# Fitting a helical minibinder to a ChrR-like cupin

A surface that mixes acidic side chains, exposed backbone and nonpolar patches sets a binder two tasks. It must cover the nonpolar groups, and it must supply partners for the polar groups from which it displaces water. Here that surface is formed by loops and strands of a ChrR-like cupin domain-containing protein from Mycobacteriales.

The target sequence, which may be one domain of the protein: MQTLQELDVNYMSGIDNPWIPFTPLTDQVFLKYWKVDPVRAEIIVSMKFPAGLELPPHYHTGIVVGHTVSGAWRYQENNWISRAGDTVYEVAGSSHTPESLEDTEVFFFLVGELLFLDADNKILWQENHKTSIERYTSYCAANGIASRDLTSWGG

The starting minibinder, 63 residues long: MTEEEKQEYRDARGRTKKVIESSERLVKAYAEGDPRNILNVAMTEKHKAKLKALEDDFARRAQ

Computed backbone of the complex, before any changes:
């Protein structure tokens, strides 16, 4: 059981937190999970993309905040390029086709789900807290890494 | 073309090929009709088109 002070403020070292392939979408994009809150539908995750990668178009059911740590990326639907130090805010219900221009790392705060669509705009695949936790726990088990409880940071 | 431009091309080509190899592995991992197969067929087609565009541009600039 955590102390009251430990419940108020949590810390996670980036060095010990693994980069995990973003399967089943691709094994060339990597995710580092910081927090998955199923109650508020909030996910805090860092993402790495190689230059020249284009992700499939998808919808976000909630807001997205993306702060670029390094590199350069854009949405094909927009005229800006997000570079190191830049921040992108997306409203709930946004739809985008992301493309990296350089090897890129972005820190994301996400609310809700990502909905990947087929050519007829039907939902093919959902990314949410369940897929995130399963991906994280499966990777840790397969690689002999002690998994943490991403829902509480307490363990 | 400068040696820098040639190296940028080689790097971009290599990265694009790795993405294609990834999506092709995932296509083979899932049955036709599975959402995961469908997503990776689309990824493969998109990145093969990007690779061809890269190669065509390089060939044109080398003439």

Every structure and every effect on binding described here comes from computation rather than experiment.

Two binder helices, joined by a loop, meet the site. Helix 1 lies against target T26, D27 and Q28, while helix 2 reaches target P24, E54, P56, L124 and W125. Each mutant is made from the best binder so far, called the template, and is compared with it.

## A29I+H47Y

Binder A29, in helix 1, has no steady target contact. H47, in helix 2, rests against target E54 and hydrogen-bonds to its backbone. The computed verdict on A29I+H47Y is a loss. The mutant cannot be placed reliably on the target, and the effects of the two larger side chains cannot be separated.

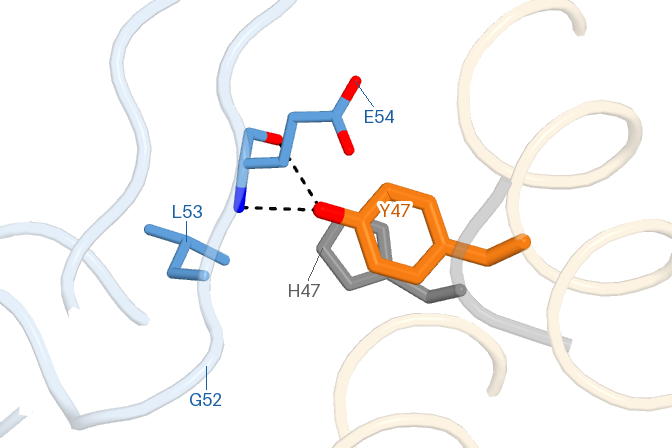
H47Y beside target G52, L53 and E54, with the old side chain in gray, the new one in orange and target residues in blue. Each close-up shows one of several predicted models, with close polar atoms joined by dashes; the text follows the consensus of the predictions, so the two can differ.

## P35Y

Binder P35, early in helix 2, touches target L124. In the P35Y mutant, the predicted hold on the target is weaker. No dependable model of the complex emerges. Proline restricts the backbone and often suits the start of a helix, a role that tyrosine may fill less well.

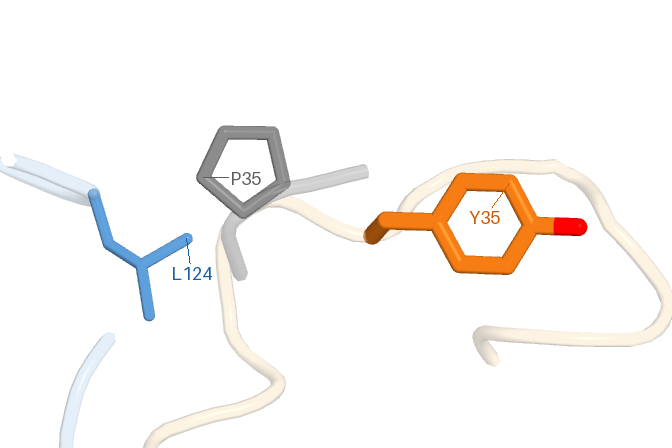
P35Y laid onto the template's pose, beside target L124.

## P35W+K50S

This pair replaces P35, the neighbor of target L124, and K50, which lies against target G52 and forms a salt bridge with target E99. The predicted outcome for engagement of the target is a loss. The new contacts are uncertain. Losing the proline, the charge pair or both could be responsible.

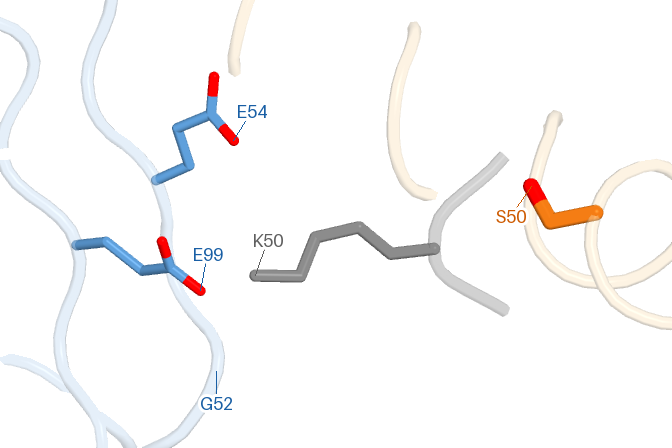
K50S laid onto the template's pose, with target G52, E54 and E99.

## P35E

Glutamate now replaces the proline next to target L124. For P35E, predicted affinity falls relative to the template, and the binding geometry is unresolved. Since aromatic and acidic replacements both fare worse, the likely cause is the loss of proline's compact shape or backbone restraint.

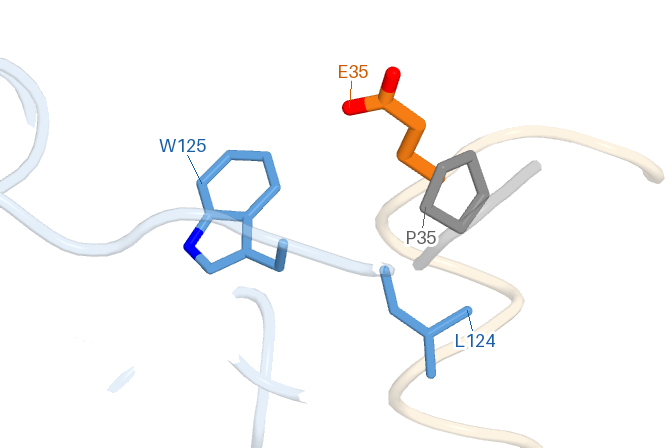
P35E with target L124 and W125.

## H47Y+K52Q

H47, the partner of target E54, changes together with binder K52, a helix 2 residue with no persistent contact. The pair is predicted neither to help nor to hurt binding, so the template stays. No trustworthy pose is available. The result hints that tyrosine is tolerable at position 47 and that A29I contributed to the earlier loss, although K52Q could be masking a cost.

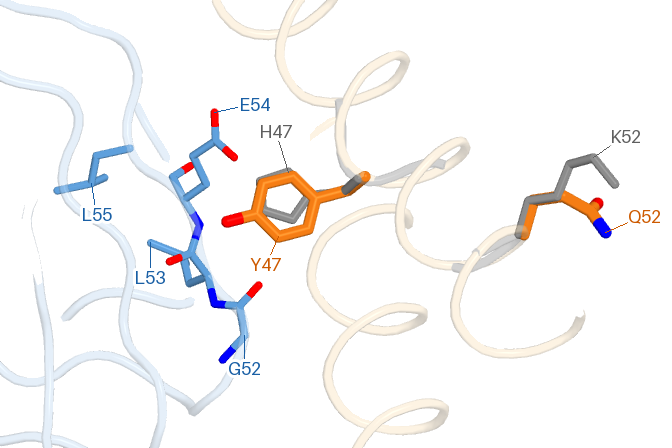
H47Y+K52Q laid onto the template's pose, with target G52, L53, E54 and L55.

## R25E+L39A

Binder R25, in helix 1, forms a salt bridge with target D27. L39, in helix 2, nestles among target P56, F116, L124 and W125. The computed verdict on R25E+L39A is a loss. Without a reliable structure, chemistry suggests two causes: glutamate may repel the target aspartate, and alanine may leave the nonpolar patch poorly covered.

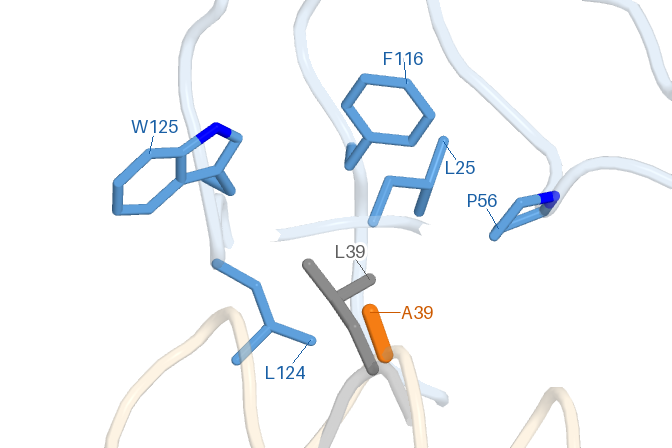
L39A laid onto the template's pose, among target L25, P56, F116, L124 and W125.

## S22T

Binder S22, in helix 1, hydrogen-bonds to target T26 and D27, including the D27 backbone, and touches target Q28. In the S22T mutant, the modelled hold on the target is weaker. Its placement is uncertain. Threonine keeps the hydroxyl, but its added methyl group may crowd the target loop or turn the hydroxyl away from its partners.

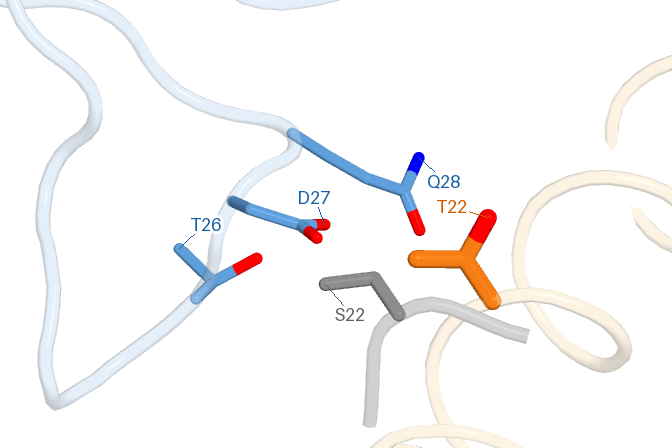
S22T with target T26, D27 and Q28.

## S22Y+K50R

The same hydrogen-bonding serine becomes tyrosine, while K50, paired with target E99, becomes arginine. The expected outcome for engagement is a loss, with no well-defined complex. Arginine preserves the charge, so suspicion falls on the bulk at position 22. That reading agrees with S22T, but this pair does not prove it.

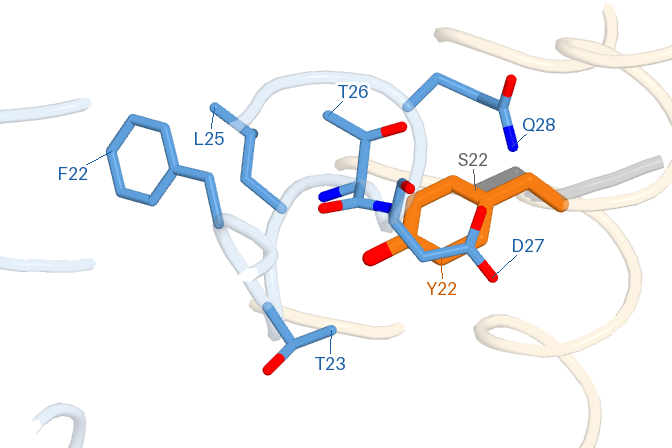
S22Y laid onto the template's pose, near target F22, T23, L25, T26, D27 and Q28.

## A12R+L39M

Binder A12, in helix 1, makes no steady contact, whereas L39 covers the nonpolar patch around target L124 and W125. For A12R+L39M, predicted affinity rises, and this mutant becomes the template.

M39 keeps target F116, L124 and W125 and trades target P56 for L25. R12 has no consistent partner. Flexible methionine may settle well into the patch, or arginine may offer a diffuse attraction to the acidic site, but neither mutation can be credited alone.

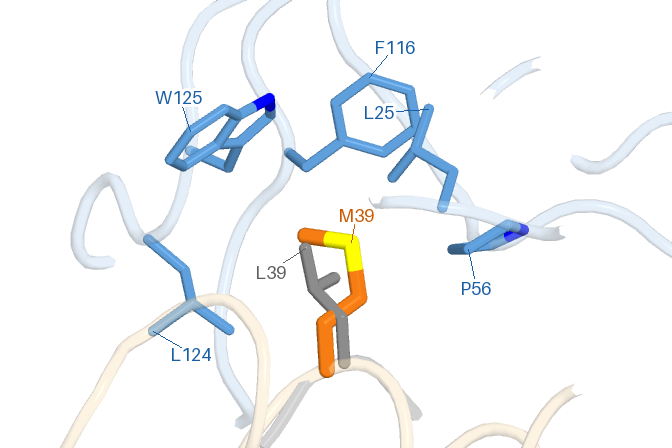
L39M among target L25, P56, F116, L124 and W125.

## A59M

Binder A59 lies late in helix 2, away from the target. A59M is predicted neither to help nor to hurt binding and is not kept. Methionine also finds no partner, which probably explains the indifference.

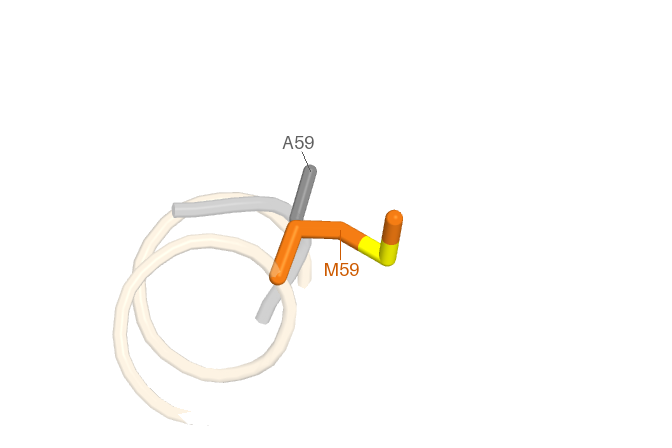
A59M, with no target residue close enough to draw.

## D11N

Binder D11, in helix 1, has no lasting target contact, and asparagine removes its charge while keeping nearly the same shape. The computed verdict is a large gain, and D11N joins the template.

N11 makes no steady contact either, but the binder shifts. Binder R15 gives up a salt bridge with target D103 and settles against target G52, L53 and E54, while binder P35 and I38 leave target L124. Removing a negative charge plausibly lets helix 1 sit more comfortably against an acidic surface. A residue can thus matter without touching the target.

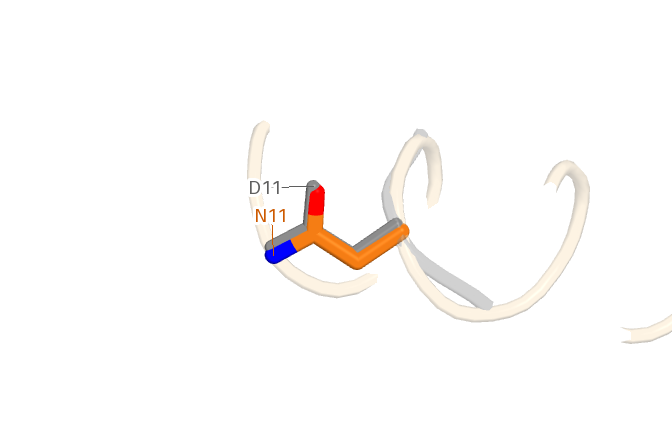
D11N, with the old binder laid onto the new pose and no target residue close enough to draw.

## R12K+R36E

In the new template, binder R12 hydrogen-bonds to target Q76, and R36, in helix 2, lies against target P24 and W125. In the R12K+R36E mutant, the predicted hold is far weaker. No convincing pose results. Lysine may fail to reproduce arginine's hydrogen bond, while glutamate offers less surface to the two rings and adds negative charge.

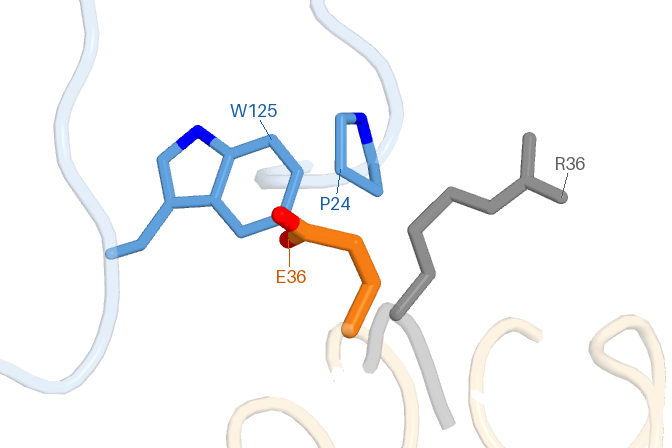
R36E laid onto the template's pose, with target P24 and W125.

## R15M+N40L

Binder R15, in helix 1, runs along target G52 and L53 and forms salt bridges with target E54 and E99. N40, in helix 2, hydrogen-bonds to the backbone of target P24. The predicted outcome of R15M+N40L is a large loss, and the complex cannot be modelled with confidence. Both replacements are nonpolar, so either could leave polar target groups without partners.

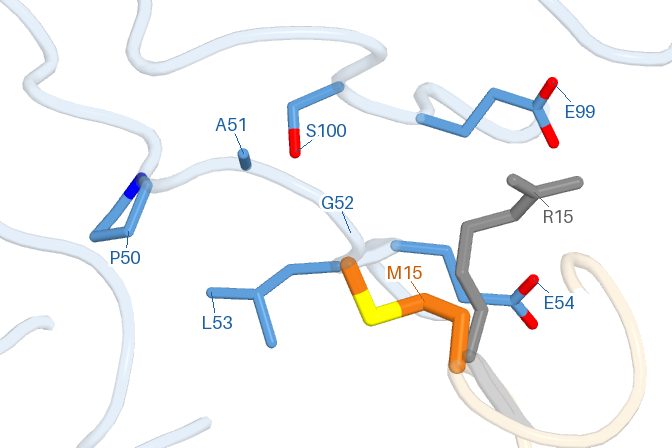
R15M laid onto the template's pose, with target P50 through E54, E99 and S100.

## Y30W

Y30, in the binder's loop, rests on target P24. For Y30W, predicted affinity falls sharply. W30 has no steady contact, and the binder moves. Binder R15 leaves target G52, L53 and E54 and pairs with target D103, while binder R12 hydrogen-bonds to the backbone of target L101 and binder V19 meets target Q28. The larger ring probably fits poorly against the proline, and the new contacts apparently do not compensate.

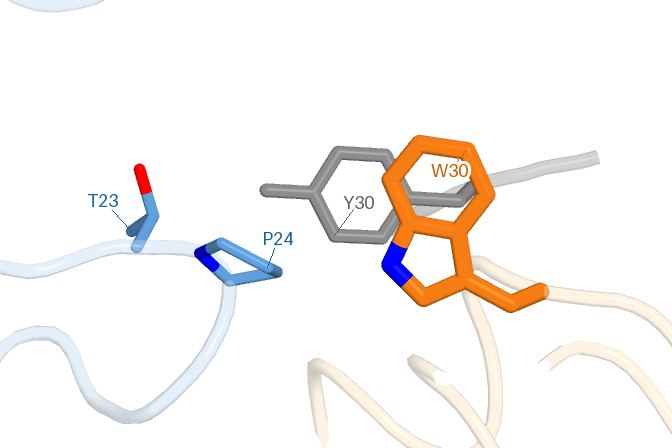
Y30W with target T23 and P24.

## M39L+A62L

Binder M39 now touches target P24, L25, L124 and W125, while A62, near the end of helix 2, has no regular partner. M39L+A62L is predicted to help binding and becomes the template.

L39 touches the same residues, and L62 makes no steady contact. Binder R15 gains hydrogen bonds to the backbone of target L53 and S100 but loses its salt bridge with target E54. The contacts at the mutated positions do not explain the gain. Leucine's return does caution against crediting methionine for the earlier improvement.

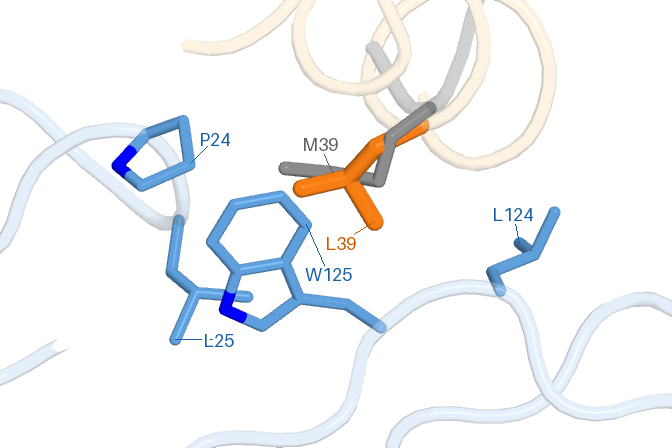
M39L among target P24, L25, L124 and W125.

## R12S+V19H

Binder R12 hydrogen-bonds to target Q76 and forms a salt bridge with target E99, although it lies near the like charge of target R74. V19, also in helix 1, touches target E54. In the R12S+V19H mutant, the modelled hold is far weaker.

S12 loses the arginine's contacts. H19 meets target P50 and L53 and hydrogen-bonds to the backbone of target A51. The pose shifts, and binder R15 loses target G52 and its bond to the target L53 backbone. The new histidine contacts may be worth less than those the arginines surrender.

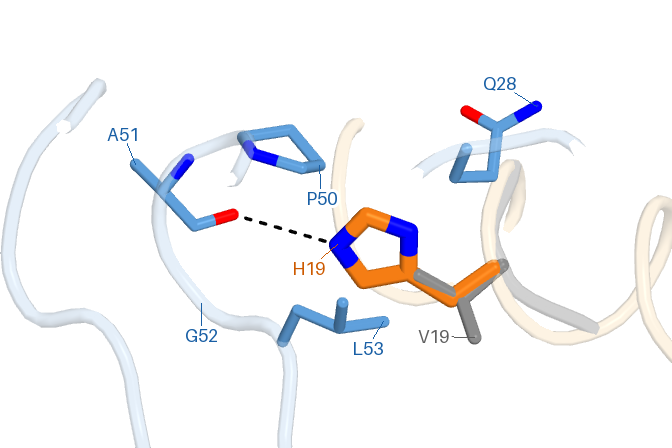
V19H, with the old binder laid onto the new pose, near target Q28, P50, A51, G52 and L53.

## A31P+H47Y

A31, in the binder's loop, has no stable target contact, and H47 now rests against target P56. The predicted outcome of A31P+H47Y is an improvement, and both mutations are kept.

Y47 hydrogen-bonds to target E54, while P31 has no steady partner. Binder R15 regains its salt bridge with target E54, and binder R12 no longer lies close to target R74 or presses on target Q76. Proline may stiffen the loop, and tyrosine may suit the current pose. H47Y has now appeared in a loss, a neutral result and a gain, so its value cannot be judged apart from the surrounding sequence.

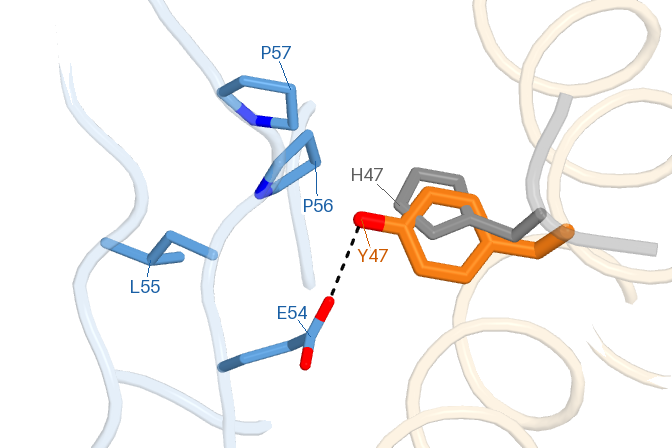
H47Y with target E54, L55, P56 and P57.

## What the target asks of a binder

The best design is the starting binder with D11N+A12R+A31P+H47Y+A62L. It is predicted to bind far better than the start, and its interface is modelled with confidence.

Its sequence: MTEEEKQEYRNRRGRTKKVIESSERLVKAYPEGDPRNILNVAMTEKYKAKLKALEDDFARRLQ

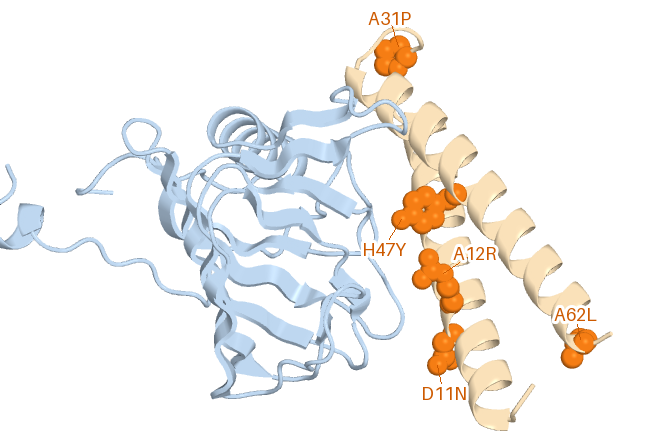
The final complex, with the target in pale blue, the binder in pale orange and side chains that differ from the start as orange spheres.

The predictions favor positive side chains facing the target's acids: binder R15 against target E54 and E99, R25 against target D27, and K50 against target E54. Nearby, they favor neutral asparagine over aspartate at binder position 11, the only gain traced to a single mutation. Arginine at position 12 and tyrosine at 47 belong to the best design, though their separate contributions are unknown.

Along the loop from target P24 to Q28, the favored binder offers a small hydrogen-bonding serine at 22, a tyrosine at 30 and an asparagine at 40 that bonds to the backbone. Leucine or methionine at binder position 39 covers target L25, L124 and W125, with binder R36 lying against target P24 and W125.

The predictions disfavor enlarging binder S22 or Y30 and, at least in the starting pose, replacing P35. With less certainty, because the evidence comes from paired mutations, they also disfavor acids at binder positions 25 and 36, alanine at 39, nonpolar replacements at 15 and 40, and serine at 12 combined with histidine at 19.